# Designing a minibinder for a halobacterial universal stress protein

The binder covers an exposed strand edge of a universal stress protein from Halobacteria, together with the helices and loops beside it.

Target sequence: MYPVLVAVDRSETRARHQAEFVAGLPNATSEVEATVLYVFPHQDYSGAPQHAFEEIEAAVAAADTLEAAGVPVNRVAEGGEVASTILEHAAEVDAEMIVLGGRKRSGVAKVLMGSTAMDVLVSAERPVTVTG

Starting binder, 94 residues: MLPDLDLDDLRRFFGLTEPVRALPATDLKGNEVHVVYDEETPLILIIYPDKDGENVTFIVFPNARYKSLFNNILVLEFRGKEYTADLKRRLIRR

The two are predicted to dock like this:
Amino acid sequence: MYPVLVAVDRSETRARHQAEFVAGLPNATSEVEATVLYVFPHQDYSGAPQHAFEEIEAAVAAADTLEAAGVPVNRVAEGGEVASTILEHAAEVDAEMIVLGGRKRSGVAKVLMGSTAMDVLVSAERPVTVTG
Amino acid sequence: MLPDLDLDDLRRFFGLTEPVRALPATDLKGNEVHVVYDEETPLILIIYPDKDGENVTFIVFPNARYKSLFNNILVLEFRGKEYTADLKRRLIRR
Repeated sequence: MYPVLVAVDRSETRARHQAEFVAGLPNATSEVEATVLYVFPHQDYSGAPQHAFEEIEAAVAAADTLEAAGVPVNRVAEGGEVASTILEHAAEVDAEMIVLGGRKRSGVAKVLMGSTAMDVLVSAERPVTVTG
Repeated sequence: MLPDLDLDDLRRFFGLTEPVRALPATDLKGNEVHVVYDEETPLILIIYPDKDGENVTFIVFPNARYKSLFNNILVLEFRGKEYTADLKRRLIRR
């Protein structure tokens, strides 16, 4: 069992890259269990989040990519503070790895720019992957 | 191929004060992989080329210490636990 938390934003391109990285892990179809998480920041959604996941095209794209590759997926959407919600879900599933998306920028280190990535990194108790 | 690795850019971004080491390794297809660490600040980065070769993927251990790299197997200490990273397979396990 190799649980992986894939935390996506609204970019379908970044979400697909995150999903492709996970699908390429060794023995992904037999050992990897993915949780695809979208966090609604500031809880400005209008109700219970029962179907909110399907409203997020990027989250659906990541989940579909993983399922098409044969990786089991748990679909999660939740309101809250983005970094703390990512960290809480990673702990709940005992994730071996958290997978975030990075922005393409000049300079290798600038791929990590973004308050969410750094907020997760400073508190993570597990490896954090940032896909470009 | 990976973009040119800029150790000074990485040092400034992470706020490091001592020399940053970069150790080469390879993935399954023979592409260059970098293991970057700082001996003074507990930080390890593993840097892979993306599928297209235009971007990179980072695997980051923000509180980790380098132990060894042999035959593309990286051993590191992270939060009090020993991890192995099979750099060819992109597999990290305790």

Every structure and binding effect here is computed, not measured.

Binder strand 5 pairs with target Val128 to Gly132 through backbone hydrogen bonds from Val56, Phe58 and Val60. Each variant is built on, and compared with, the parent: the best design so far. Substitutions are always in the binder.

## Variant 1

Leu10, in helix 1, has no steady target contact; Phe58 lies against target Val111 and Leu112. Does Leu10Val + Phe58Asp weaken or strengthen binding?

Result: It weakens predicted binding. Val10 grazes target Val108. Asp58 keeps the backbone bond but loses the packing, probably because a carboxylate suits this greasy patch poorly.

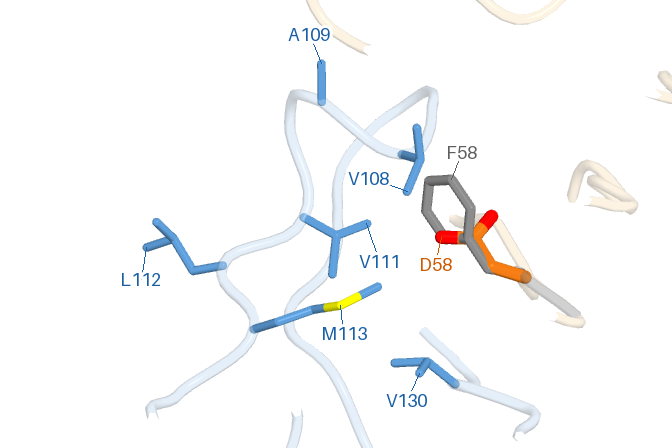
Phe58Asp near target Val111, Leu112 and Val130, with the old side chain gray, the new one orange and target residues blue. Throughout, dashed lines are the polar contacts of just the one model drawn; the discussion ignores those that don't recur across predictions.

## Variant 2

Loop residue Glu54 forms a salt bridge with target Lys104; Val60 meets target Leu121. Does Glu54Asn + Val60Arg retain, exceed or fall short of the parent's binding?

Result: It falls short in the prediction. Arg60 keeps its contacts and adds a hydrogen bond to the target Leu121 backbone, but neutral Asn54 gives up the salt bridge. That loss, or charge near nonpolar surface, may be responsible.

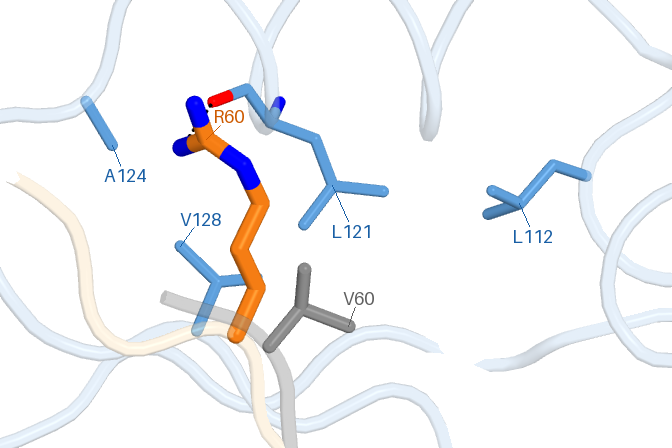
Val60Arg near target Leu112, Leu121 and Val128.

## Variant 3

Leu10 and loop residue Lys51 have no steady target partner; Ile59, in strand 5, rests on target Thr129. What does Leu10Lys + Lys51Gly + Ile59Phe do to the interaction?

Result: It greatly loosens the modelled interaction. Lys10 brushes target Val111, Gly51 stays free, and Phe59 reaches target Phe21 besides Thr129. The contacts offer no explanation, though the ring may crowd the paired strands.

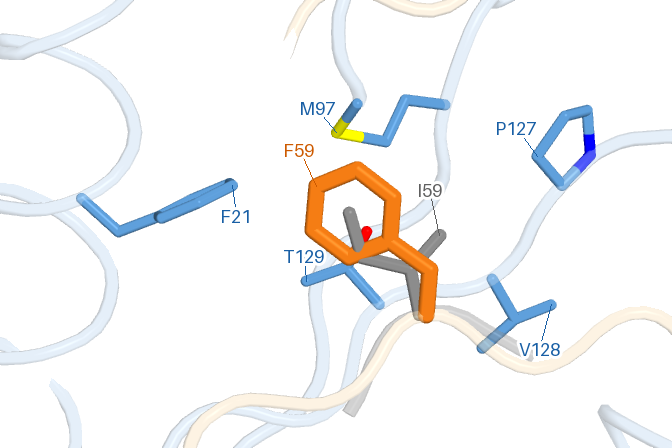
Ile59Phe near target Phe21 and Thr129.

## Variant 4

Phe13, in helix 1, touches target Leu112, Met113 and Met118, and Phe58 covers target Val111 and Leu112. In strand 9, Ile92's backbone bonds to target Tyr2. Does Phe13Asp + Phe58Glu + Ile92Asn favour binding or disfavour it?

Result: It strongly disfavours predicted binding, and no reliable complex emerges. Two carboxylates facing a hydrophobic patch are a plausible cause, though Asn92 may contribute.

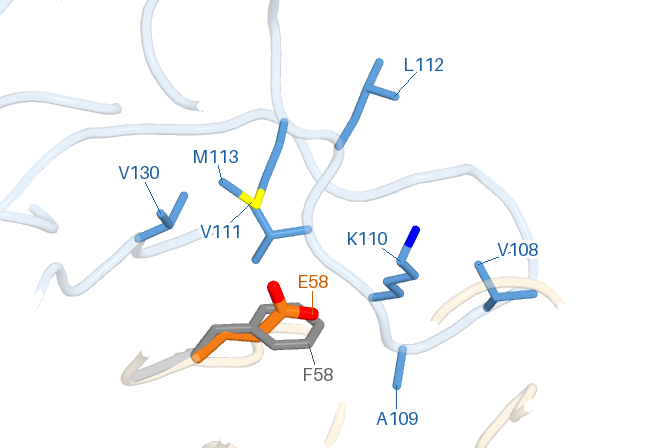
Phe58Glu near target Val111, Leu112 and Met113.

## Variant 5

Loop residue Asn55 sits against target Lys104 and Gly132; Tyr83, in strand 8, skims target Glu125 and Pro127. Does Asn55Thr + Tyr83Trp strengthen binding?

Result: Yes, predicted binding strengthens, and this becomes the parent. Thr55 keeps both contacts, while Trp83 settles onto target Pro127. Its broader ring may cover the proline better, although the two effects cannot be separated.

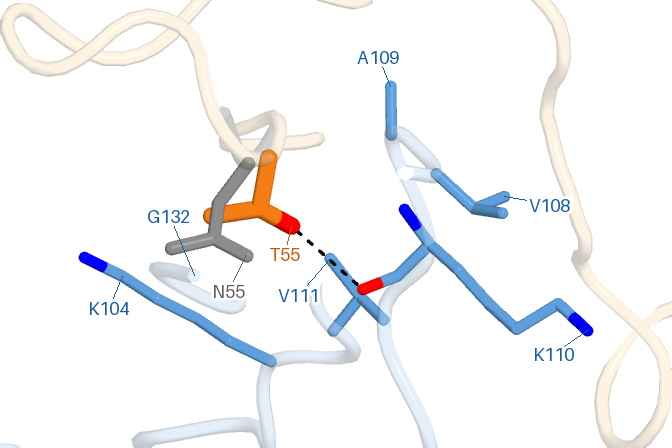
Asn55Thr near target Lys104 and Gly132.

## Variant 6

Loop residue Asp4 grazes target Val108 and Ala109, Thr55 meets target Lys104 and Gly132, and Trp83 covers target Pro127. Does Asp4Phe + Thr55Asn + Trp83Tyr weaken or strengthen binding?

Result: It weakens computed binding. Phe4 finds no steady partner and Asn55 only brushes target Lys104, while Tyr83 still covers the proline. This supports the previous pair of substitutions, though Phe4 clouds the comparison.

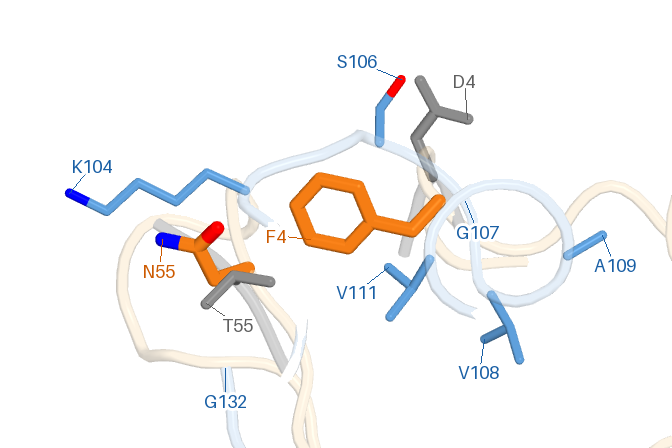
Thr55Asn and Asp4Phe near target Lys104, Val108, Ala109 and Gly132.

## Variant 7

Loop residue Leu5 has no steady contact. Phe13 now lies on target Met118 and Val122, and Arg90, in strand 9, skims target Phe21, Leu25 and Pro26. Does Leu5Phe + Phe13Thr + Arg90Lys retain, exceed or fall short of the parent's binding?

Result: It exceeds it in the prediction and becomes the parent. Thr13 meets target Met113, while Phe5 and Lys90 behave like their predecessors. The contacts leave the gain unexplained, but position 13 apparently needs no ring.

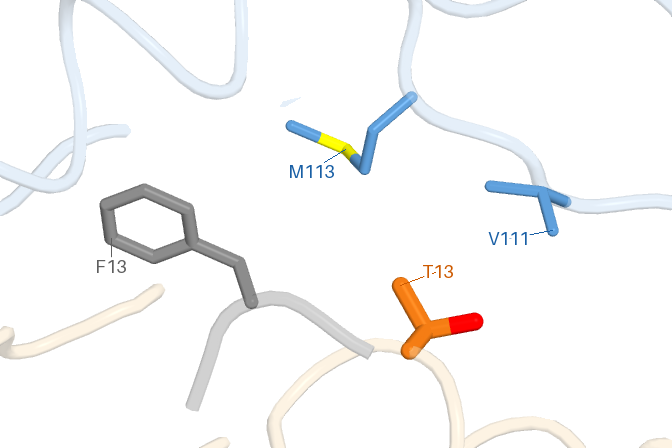
Phe13Thr near target Val111 and Met113, with the old binder laid onto the new pose.

## Variant 8

Asp9, in helix 1, grazes target Lys110; Ile59 rests on target Thr129. What does Asp9Tyr + Ile59His do to the interaction?

Result: It greatly loosens the predicted interaction. Yet Tyr9 meets target Leu112 and bonds to the Met113 backbone, and His59 bonds to target Thr129. Binder Asp50 loses its bond to target Gly132. Added hydrogen bonds may not compensate for an awkward ring at 59.

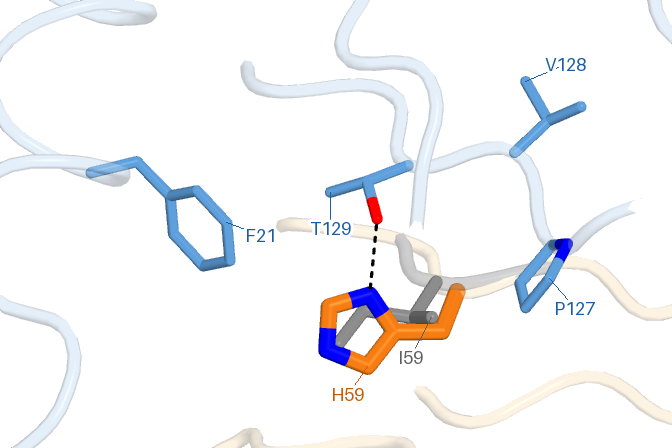
Ile59His near target Phe21 and Thr129.

## Variant 9

Phe14, in helix 1, touches target Met113 and Leu121, Ile59 meets target Thr129, and Lys90 skims target Phe21, Leu25 and Pro26. Does Phe14Met + Ile59Phe + Lys90Ser favour binding or disfavour it?

Result: It strongly disfavours modelled binding, leaving no dependable pose. A ring at 59 again accompanies a large loss, suggesting that the site prefers a branched aliphatic residue, though other substitutions were always present.

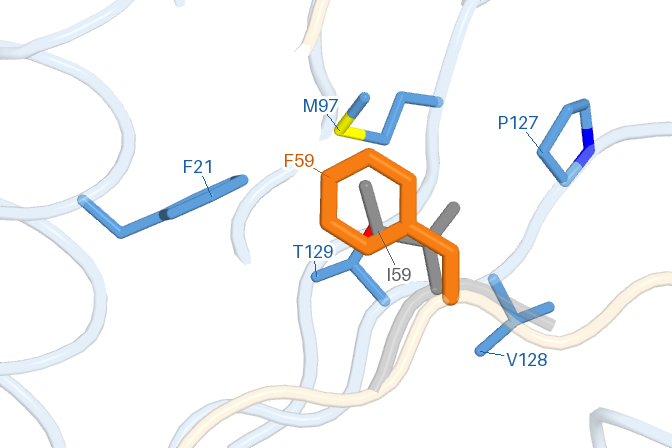
Ile59Phe near target Phe21, Val128 and Thr129.

## Variant 10

Pro62, in strand 5, touches target Leu121, loop residue Arg79 forms a salt bridge with target Glu125, and Leu91, in strand 9, meets target Pro26. Does Pro62Ala + Arg79Tyr + Leu91Ala strengthen binding?

Result: Yes, predicted binding strengthens, making this the parent. Ala62 keeps its contact, Tyr79 lies against target Glu125 without the salt bridge, and Ala91 only grazes target Pro26. Contacts do not explain the gain; removing proline might relax the strand.

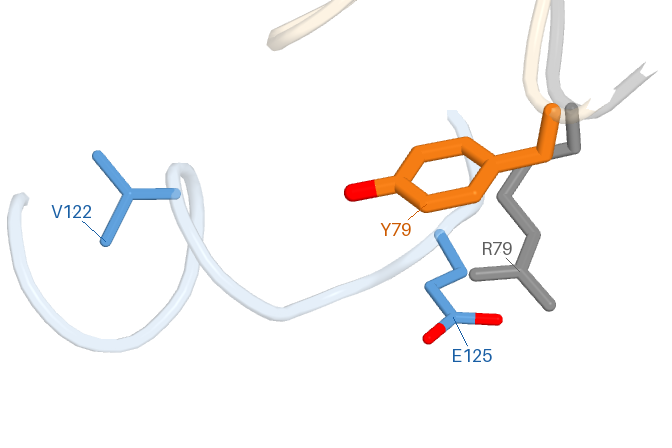
Arg79Tyr near target Val122 and Glu125.

## Variant 11

Phe14 meets target Met113, Phe61 in strand 5 covers target Pro127, and Lys90 now rests on target Phe21. Does Phe14Met + Phe61Met + Lys90Phe weaken or strengthen binding?

Result: It weakens computed binding. Met14 switches to target Leu112; Met61 and Phe90 keep the same partners. Flexible methionines may fit less snugly than the rings they replace.

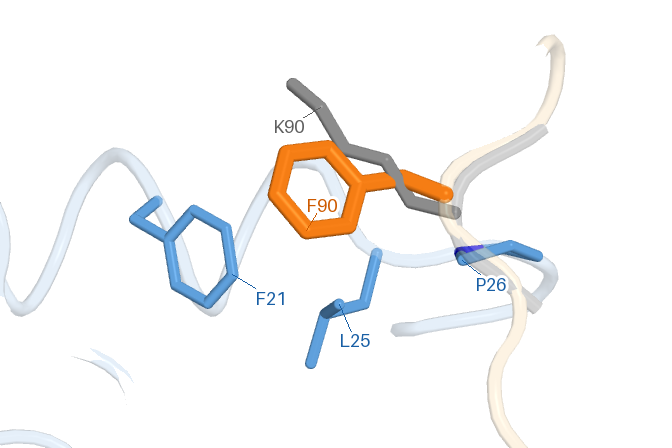
Lys90Phe near target Phe21, Leu25 and Pro26.

## Variant 12

Thr55 touches target Lys104 and Gly132, Thr57 in strand 5 meets target Phe21 and Thr131, and Trp83 covers target Pro127. Does Thr55Phe + Thr57Tyr + Trp83His retain, exceed or fall short of the parent's binding?

Result: It falls short in the prediction. Tyr57 keeps its partners, but Phe55 loses target Gly132 and His83 leaves the proline. Phenylalanine may be too bulky here, and histidine too small.

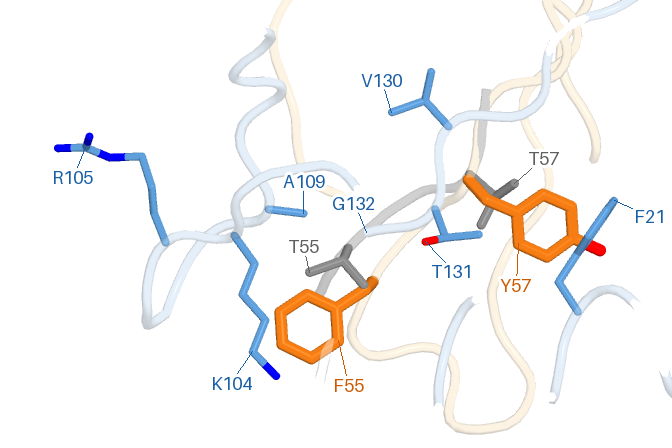
Thr57Tyr and Thr55Phe near target Phe21, Lys104, Thr131 and Gly132.

## Variant 13

Val75, in strand 7, has no steady target contact; Ile92's backbone bonds to target Tyr2. What does Val75Ser + Ile92Ala do to the interaction?

Result: It greatly loosens the modelled interaction. Neither new residue holds the target, and the binder shifts, losing packing at Ala62 and Phe78. The larger hydrophobic side chains may have supported the binder's own fold.

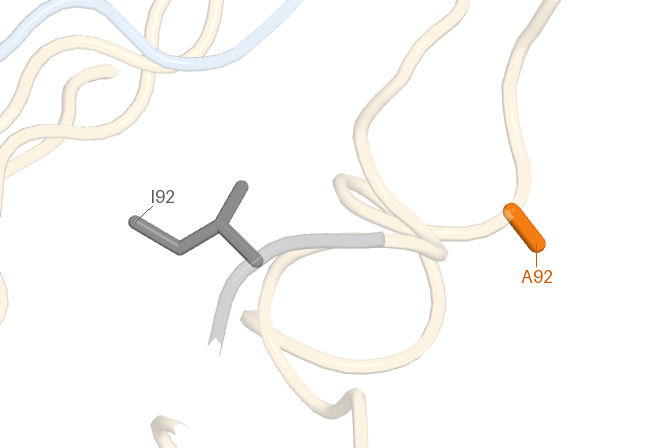
Ile92Ala, with the old binder laid onto the new pose and no target residue near enough to draw.

## Variant 14

Val60 meets target Leu121 and Tyr79 meets target Glu125. Arg93, in strand 9, lies on target Tyr2 and forms a salt bridge with target Glu31. Does Val60Ala + Tyr79Phe + Arg93Ala favour binding or disfavour it?

Result: It disfavours predicted binding. Ala60 and Phe79 keep their partners, but Ala93 loses both, and binder Val56 loses its backbone bond to target Gly132. These losses probably account for the decline.

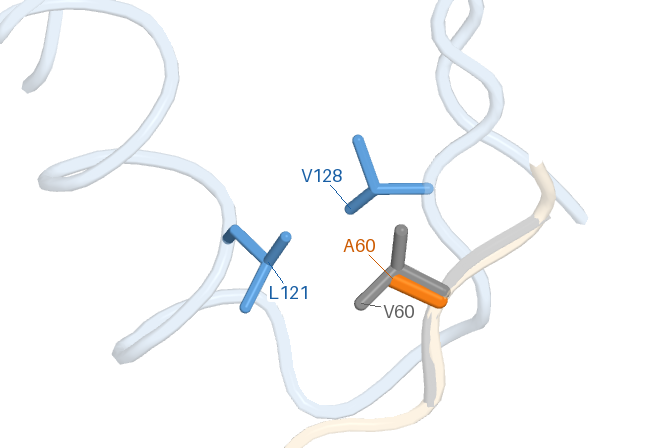
Val60Ala near target Leu121 and Val128.

## Variant 15

Phe14 touches target Met113, Phe78 in strand 7 spans target Glu125, Arg126 and Pro127, and Arg93 engages target Tyr2 and Glu31. Does Phe14Leu + Phe78Leu + Arg93Lys strengthen binding?

Result: No, predicted binding gets weaker. Leu14 moves to target Leu112, Leu78 misses the proline, and Lys93 forms no salt bridge. Keeping hydrophobicity or charge seems insufficient without the original shape and reach.

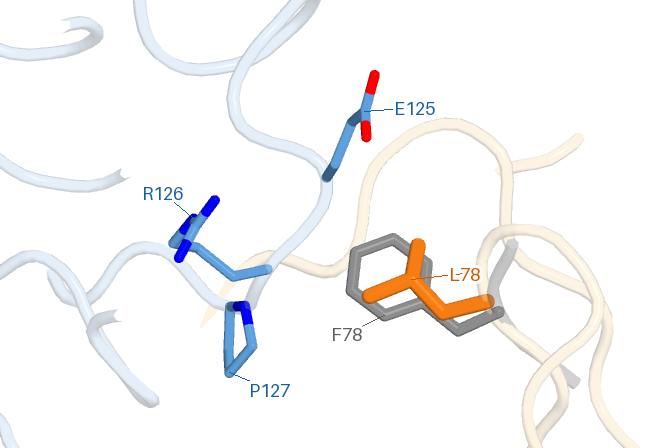
Phe78Leu near target Glu125, Arg126 and Pro127.

## Variant 16

Tyr79 meets target Glu125 and Ile92 bonds to target Tyr2. Terminal Arg94 forms salt bridges with target Asp94 and Glu96, close to the like-charged target Arg126. Does Tyr79Phe + Ile92Lys + Arg94Asn weaken or strengthen binding?

Result: It greatly weakens computed binding. Phe79 keeps its contact, but Lys92 and Asn94 detach, and binder Arg93 loses its salt bridge. The tail appears to lose its anchorage.

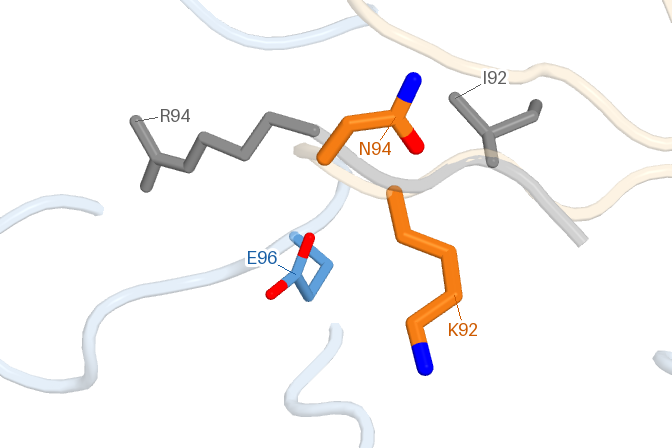
Ile92Lys and Arg94Asn near target Glu96, with the old binder laid onto the new pose.

## The best design

Variant 10 is best overall, with a confidently modelled interface and predicted binding far better than the starting binder's. It carries Leu5Phe + Phe13Thr + Asn55Thr + Pro62Ala + Arg79Tyr + Tyr83Trp + Arg90Lys + Leu91Ala.

Final sequence: MLPDFDLDDLRRTFGLTEPVRALPATDLKGNEVHVVYDEETPLILIIYPDKDGETVTFIVFANARYKSLFNNILVLEFYGKEWTADLKRKAIRR

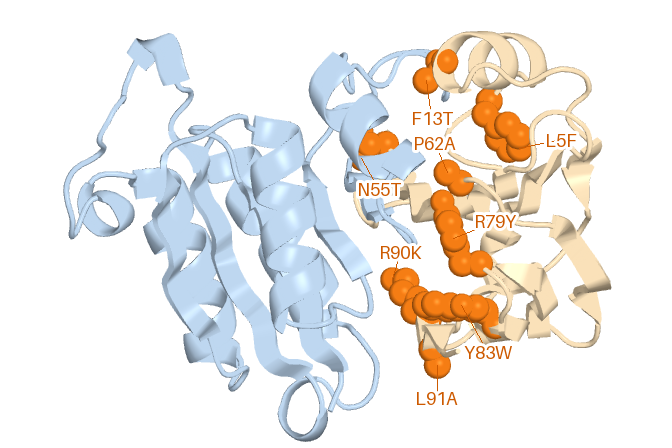
The final complex, with the target pale blue, the binder pale orange and side chains that differ from the start as orange spheres.

## What this target wants

Because substitutions came in groups, preferences at single positions remain inferences.

The predictions favour a binder strand paired with target Val128 to Gly132, with compact threonines at 55 and 57, isoleucine at 59 and valine at 60. Binder Phe14 and Phe58 suit the hydrophobic patch around target Val111 and Met113, while Phe61, Phe78 and Trp83 provide rings around target Pro127. At the tail, the predictions favour Ile92, whose backbone bonds to target Tyr2, and arginines at 93 and 94 that reach target Glu31, Asp94 and Glu96.

They argue against acids at binder position 58, rings at 59, smaller aromatic or aliphatic replacements around the target proline, and changes to the last three residues.